# Fitting a nanobody to a coral Myb/SANT-like protein

A lone tryptophan marks this binding site on a Myb/SANT-like DNA-binding domain-containing protein from the coral Pocillopora. Around it lie nonpolar helical surfaces, a cluster of glutamates and a loop.

Target sequence: MASPAKKVRKANFSPAEISVLTEKFEENMDILQSKFTNSMTNAKKNKIWEEISEAVNAVGVTARSTQEVRDKWKNLQSHAKREFSSFKSEQKKTGGGPAPPNP

Starting nanobody: QLQLVETGGGLVKPGGSLRLSCVVSGFGVGLHFFAWVRQAPGKELEWVSSIFIYDGTSYYEDSVKGRFTISTDNAKNTLYLQMSSLKPEDTAVYYCARVRYENARAAGGATHWGQGTQVTVSS

Backbone model:
């Protein structure tokens, strides 16, 4: 059905919601940042995001969908990249030098 | 891995000022609450102040309001506690800590601790 929620302003994520989101992401970082995109890995990521959303909603006053939480995380990462040096270095992994020669 | 390193402690006379620093590193450092927590000899831990680095939201224990200011320099991954009008009862080891939101105003909420820095306020 057509979405009635277009342009409806929900309250900004609170410090509580952001802190919980970040903590839960950190706890699950190995799976959530996996480069593999197969169906099993995607199912695990989706389940984790649902669990994160439950934790975020436990401290919030405005119900957030799982997709809203995932989208907020993307925005938070972008902001942190511009502002904090340690967050920037964690995201950077340009190619290293050539592999060492075989012995 | 999260690391917290405090500096800036020392001996100061009553009425004096001191600035503590805490250099932090780790995942998502700007997206967590951090706190200053202190412990006087033989006393329980006492929460002093907290900050959510992302937006600067800050809280203070009643006995330090107006005298202490928590702040950050995000480019240096450093948080500060500026202490003014120091009293002998402010004498303690001061710890920088990462804290969970639900305990951001309590000494018991810390998940990670620094090694502490001694502040002594004495004539």

Numbering is sequential along each chain, not by an antibody scheme. All structures and outcomes here are computed predictions, not measurements.

At the start, the binder's F27 and L31, in its first binding loop (CDR1), meet that tryptophan, target W73. Binder F33 and F52 cover target P15 and S19, while binder R98 forms a salt bridge with target E26. Each variant is made from the running best and compared with it.

## CDR1 and its neighbours

What happens when CDR1 takes G30S and F33Y?

Prediction: The variant ranks worse than the start. Serine rests against target F84, which glycine only grazes, and tyrosine keeps phenylalanine's contacts with target P15 and S19. However, binder N77 loses its hydrogen bond to target S85. That may contribute, though neither mutation is tested alone.

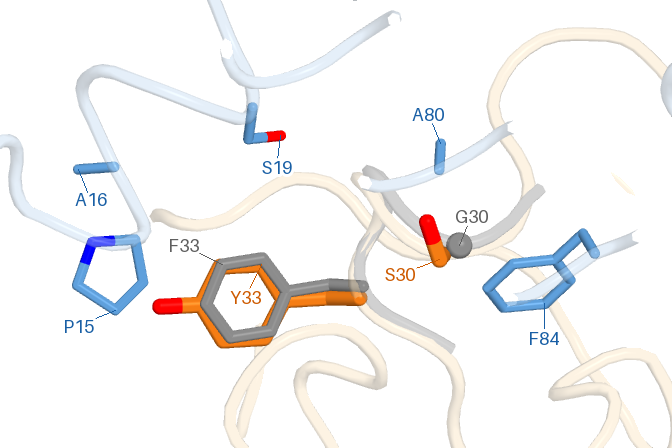
G30S and F33Y near target P15, S19 and F84, with old side chains gray, new ones orange and target residues blue. The close-ups each come from a single predicted structure, whose polar contacts are dashed; a bond that most other predictions lack is treated as absent in the text.

How does the binder fare with F27L in CDR1, Y54L in CDR2, and R98Y and Y101W in CDR3?

Prediction: The predicted loss is large, and the binder cannot be placed reliably. Beforehand, its F27 lies among target F25, M29 and W73, its Y54 meets target I18, L76 and H79, and its Y101 touches target A16. Shrinking residue 27 or removing the charge that pairs with target E26 could be costly, but the effects cannot be separated.

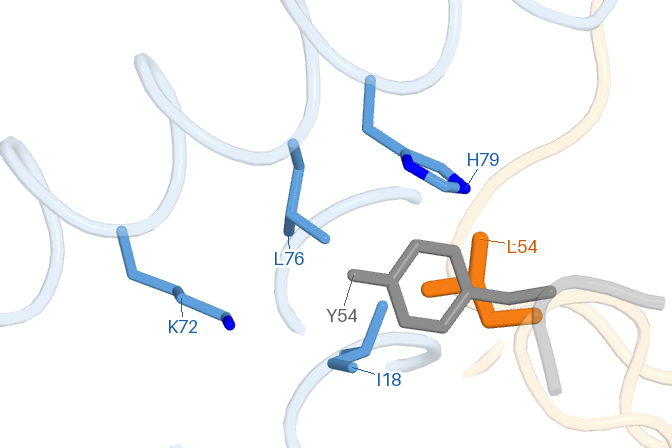
Y54L laid onto the earlier design's pose, beside target I18, L76 and H79.

What does a single added methyl group, G26A in CDR1, do?

Prediction: The modelled interface deteriorates. Glycine's faint contact with target S86 disappears and the binder shifts. Its Y101 gains a backbone hydrogen bond to target E23, but its F27 leaves target F25, E26 and M29. Glycine may allow a backbone shape that seats the neighbouring ring.

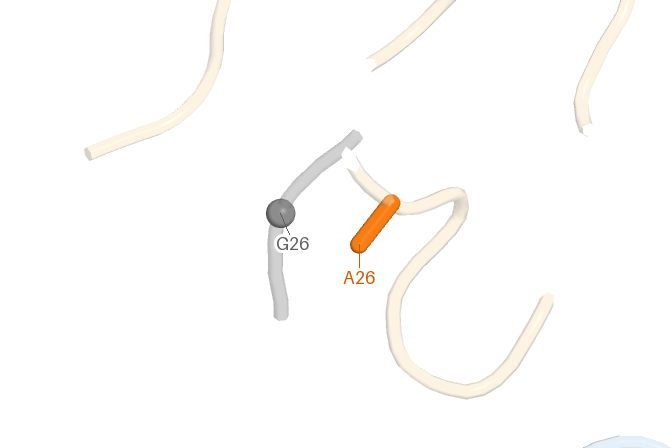
G26A, with the old binder laid onto the new pose.

What follows from G26L and F33L in CDR1 together with I53V and T57M in CDR2?

Prediction: This variant is far less likely to bind, by the model, and the start remains the running best. No dependable pose emerges to explain why. Smaller side chains might weaken binder F33's contact with target P15 and S19, or binder I53's with target F84. The other mutations add bulk where the binder only skims target S86 and P15.

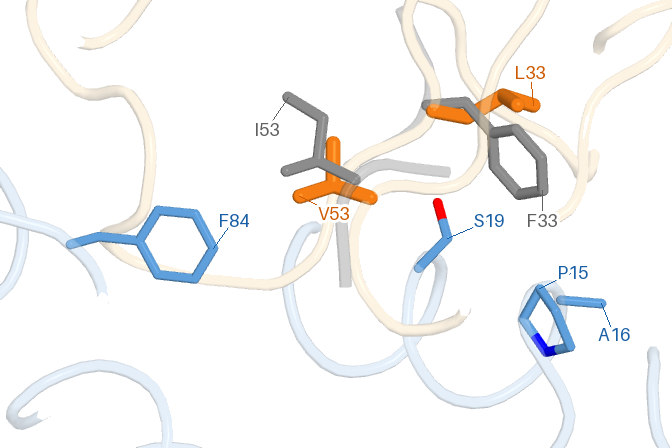
F33L and I53V laid onto the earlier design's pose, near target P15, S19 and F84.

## CDR2 and the base of CDR3

How do I53M and Y54L in CDR2 affect the design?

Prediction: The modelled interface improves, and both mutations carry forward. Methionine keeps isoleucine's contact with target F84. Leucine gives up tyrosine's contacts with target I18 and L76, retains H79 and adds F84. Binder V29 also reaches that ring, and framework N74 hydrogen-bonds to target E83, although binder F27 loses target F87. The pair plausibly builds a snugger nonpolar cluster around target F84.

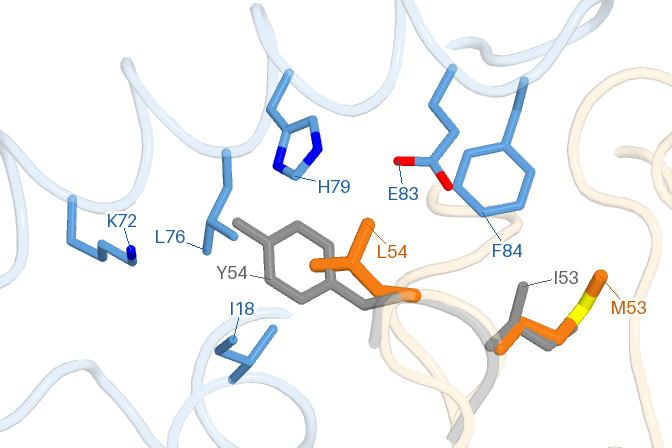
I53M and Y54L among target I18, L76, H79, E83 and F84.

What is the effect of A110G in CDR3?

Prediction: Predicted affinity is higher, so A110G joins the running best. Neither alanine nor glycine touches the target consistently, and the contacts do not explain the gain.

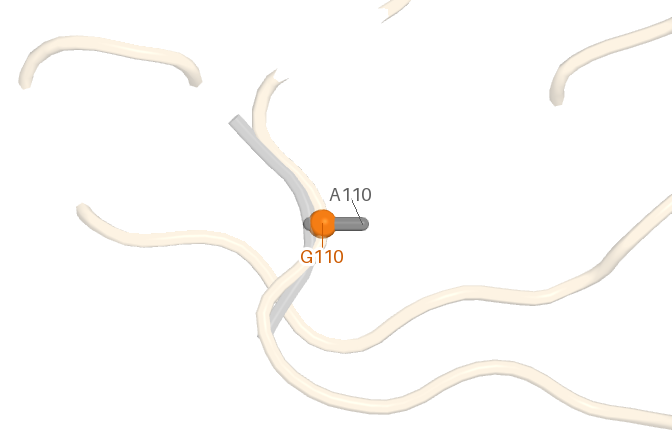
A110G in the binder's CDR3.

## CDR1 between the target's helices and loop

Where does G30N in CDR1, paired with R98L in CDR3, rank?

Prediction: It ranks far worse. Arginine forms salt bridges with target E23 and E26, whereas leucine makes no lasting contact. The binder adopts a different pose, with residue 30 moving from the edge of target F84 to brush the patch around W73. Losing charge pairing is a plausible cause, though the asparagine may also matter.

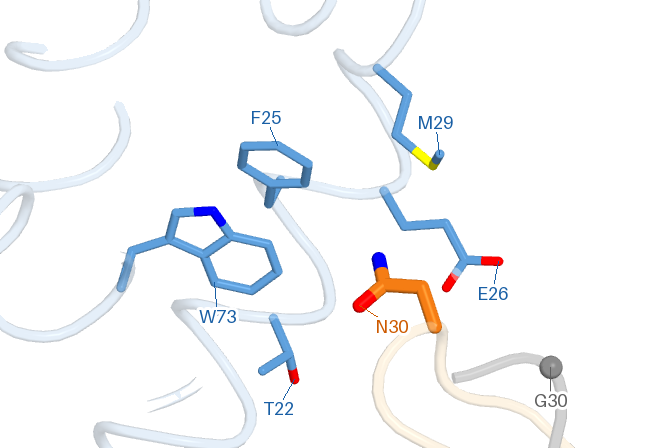
G30N near target T22, F25, E26, M29 and W73, with the old binder laid onto the new pose.

What comes of F33W in CDR1 with S58T in CDR2?

Prediction: The modelled interface deteriorates sharply. Tryptophan does not keep phenylalanine's hold on target P15 and S19, while residue 58 stays out of contact. The pose shifts, bringing binder Y101 to those target residues but separating binder L31 from target I18 and breaking the backbone hydrogen bond between binder G28 and target K88. The larger ring may not fit here.

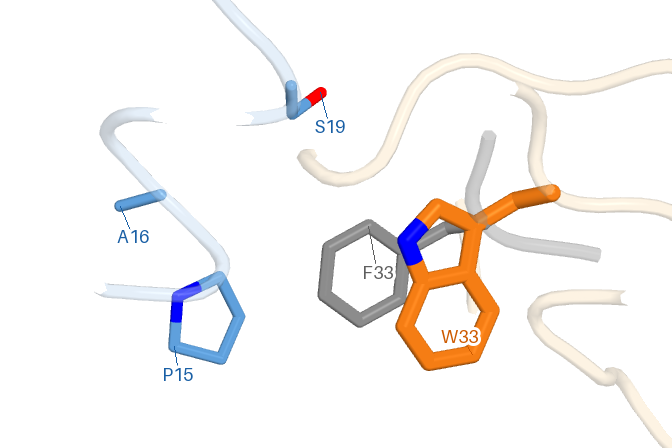
F33W beside target P15, A16 and S19.

How does the design respond to G30R in CDR1 and A104L in CDR3?

Prediction: The result is a predicted loss. Where glycine grazes target F84, arginine forms a salt bridge with target E83; residue 104 engages nothing either way. The binder shifts, losing its F27 contact with target S89 and the backbone hydrogen bonds from its G28 and L31 to target K88 and T22. The new charge pair apparently cannot repay that disruption.

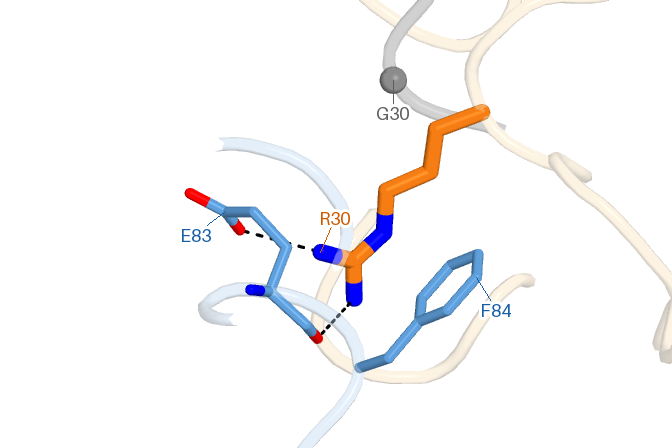
G30R beside target E83 and F84.

What do G28F, H32R and F34Y in CDR1 do alongside A106E in CDR3?

Prediction: They bring a predicted gain, and all four enter the running best. Residue 28 keeps its backbone hydrogen bond with target K88, and its new ring nestles among target T22, F25, E26, M29, W73, Q77, F87 and S89. Binder F27 yields much of that pocket and lies along target K88 to Q91.

Arginine 32 trades histidine's hydrogen bond to target E23 for a salt bridge with target E26. Binder residues 34 and 106 form no persistent contacts. Burying a ring and matching the acidic helix probably help, but no mutation is isolated.

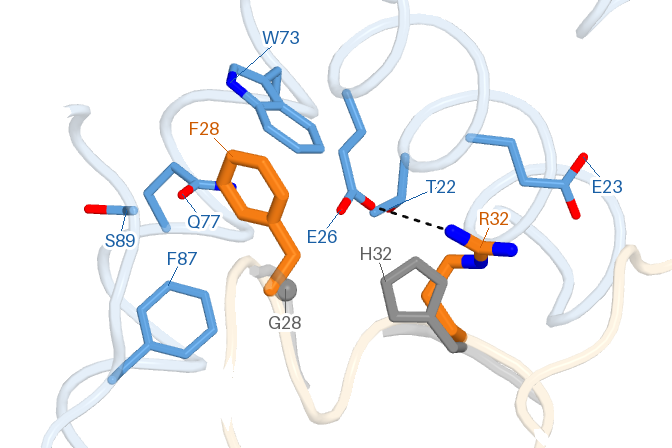
G28F and H32R among target T22, E23, E26, W73 and F87.

## The binding loops along the helices

How do F33T in CDR1 and L54I in CDR2 compare with the running best?

Prediction: Predicted affinity is much lower. Isoleucine preserves leucine's contacts with target H79 and F84, but threonine loses target P15 and scarcely reaches S19. Binder F52 also loses target S19, and binder L31 its backbone hydrogen bond to target T22. The small, polar threonine is the likelier cause, since it cannot cover what the ring does.

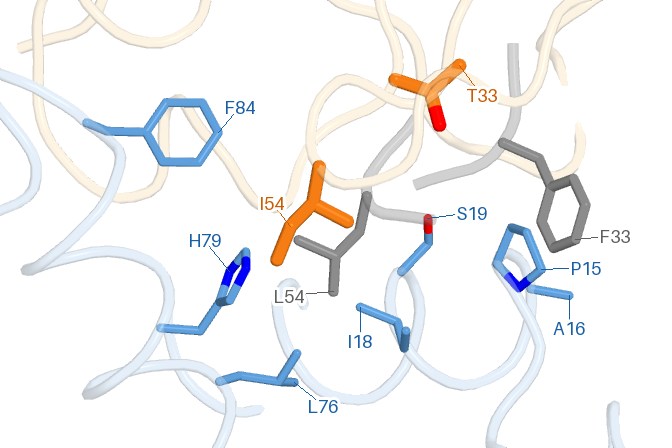
F33T and L54I near target P15, S19, H79 and F84.

What happens with F28L in CDR1 plus V99W, R100H and Y101T in CDR3?

Prediction: By the model, binding is far less likely. The pose shifts, and leucine retains only target W73 and Q77 from the ring's pocket. Histidine loses arginine's salt bridges with target E23 and E27, while threonine gives up tyrosine's contacts with target A16, V20, E23 and V59. Tryptophan lacks even valine's light touch on target E23. Weakening both loops at once probably explains the drop.

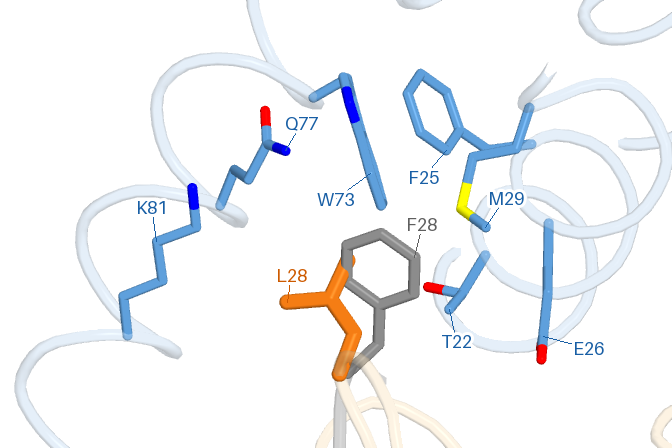
F28L among target T22, F25, M29, W73 and Q77.

What results from G30A in CDR1 and E102P in CDR3, with the CDR2 reversions M53I and L54Y?

Prediction: The combination ranks far worse. Alanine meets target F84 more fully than glycine, isoleucine keeps that same partner, and tyrosine adds target L76, A80 and a hydrogen bond to H79. Residue 102 remains unengaged. Elsewhere, binder F27, F28 and T57 lose target K88, Q77 and P15, respectively. These exchanges hardly explain so large a drop; alanine or proline might restrict the backbone unfavorably.

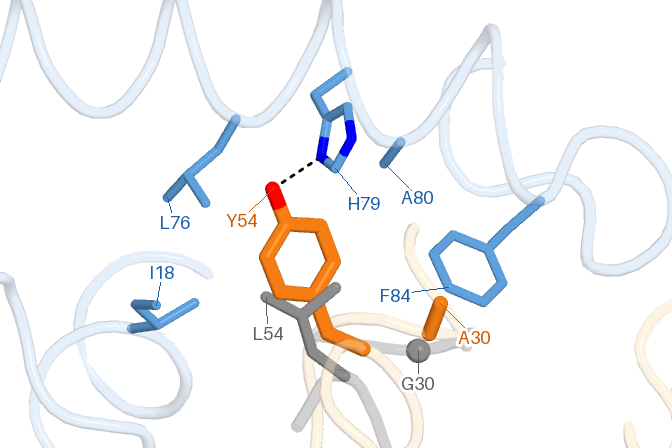
L54Y and G30A near target L76, H79, A80 and F84.

## CDR1 around the target's tryptophan

What does L31Y in CDR1 do on its own?

Prediction: It causes a large predicted loss. Tyrosine keeps target I18, T22 and L76 and hydrogen-bonds to the backbone of target L76 and A80. However, it forfeits leucine's contacts with target W73 and F87 and the backbone hydrogen bond to target T22. Binder F27 also moves from the target's loop toward the tryptophan. The longer, rigid side chain seems ill-shaped for this nonpolar hollow.

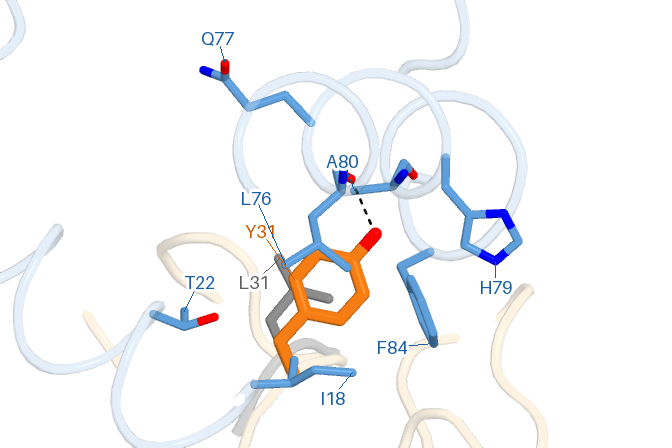
L31Y among target I18, T22, L76 and A80.

And what does F27Y in CDR1 do on its own?

Prediction: Predicted affinity is essentially unchanged, and the running best keeps phenylalanine. Both rings lie against target M29 and K88 to Q91, suggesting that this largely polar stretch accommodates a hydroxyl without rewarding it.

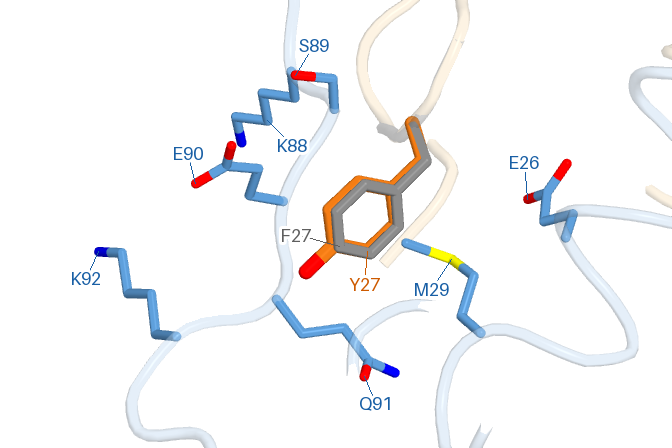
F27Y beside target M29, K88, S89, E90 and Q91.

How do F27G, L31W and F33L in CDR1 fare with R100Y in CDR3?

Prediction: The modelled interface deteriorates severely, leaving no trustworthy pose. The mutations remove the rings facing the target's loop and P15, enlarge the residue beside target W73, and erase the charge paired with target E23 and E27. Any of these could contribute.

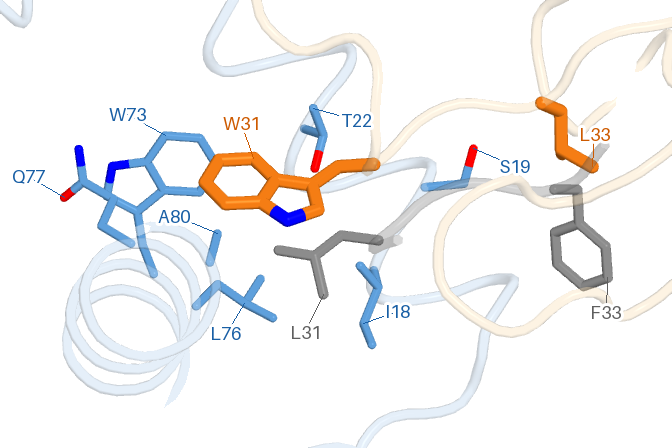
L31W and F33L near target I18, S19, T22, W73 and L76.

## The whole interface

The overall best carries G28F, H32R, F34Y, I53M, Y54L, A106E and A110G. It ranks far better than the start, and its interface is predicted with confidence.

Its sequence: QLQLVETGGGLVKPGGSLRLSCVVSGFFVGLRFYAWVRQAPGKELEWVSSIFMLDGTSYYEDSVKGRFTISTDNAKNTLYLQMSSLKPEDTAVYYCARVRYENAREAGGGTHWGQGTQVTVSS

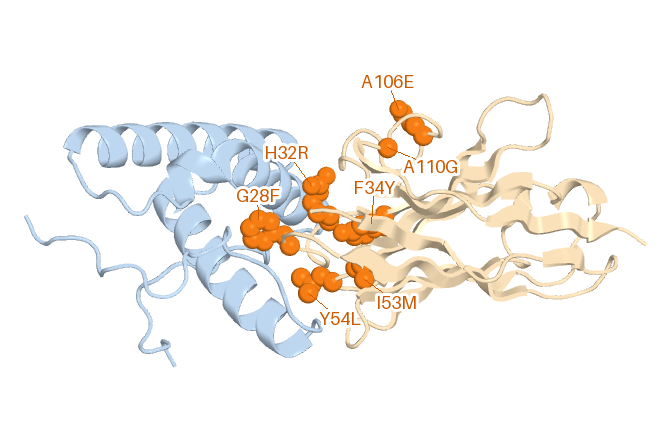
The whole final complex, with the target pale blue, the binder pale orange and side chains that differ from the start as orange spheres.

The predictions favor a nonpolar core against target W73, formed by phenylalanine at binder position 28 and leucine at 31, with phenylalanine or tyrosine at 27 along the target's loop. On the flanks, binder F33 and F52 cover target P15 and S19, while aliphatic M53 and L54 meet target F84. Framework N74 and N77 hydrogen-bond to the backbone of target S85.

The favored design also matches target E23, E26 and E27 with arginines at binder positions 32, 98 and 100, and lays binder Y101 across target A16, V20 and V59. Many of these preferences are inferred from combined mutations; single mutations directly support leucine at 31 and glycine at 26 and 110.

The predictions argue against tyrosine at binder position 31 and, less directly, against replacing binder G30 or F33 or removing the interface arginines. They do not reward a new hydrogen bond or salt bridge that comes at the cost of CDR1's existing fit.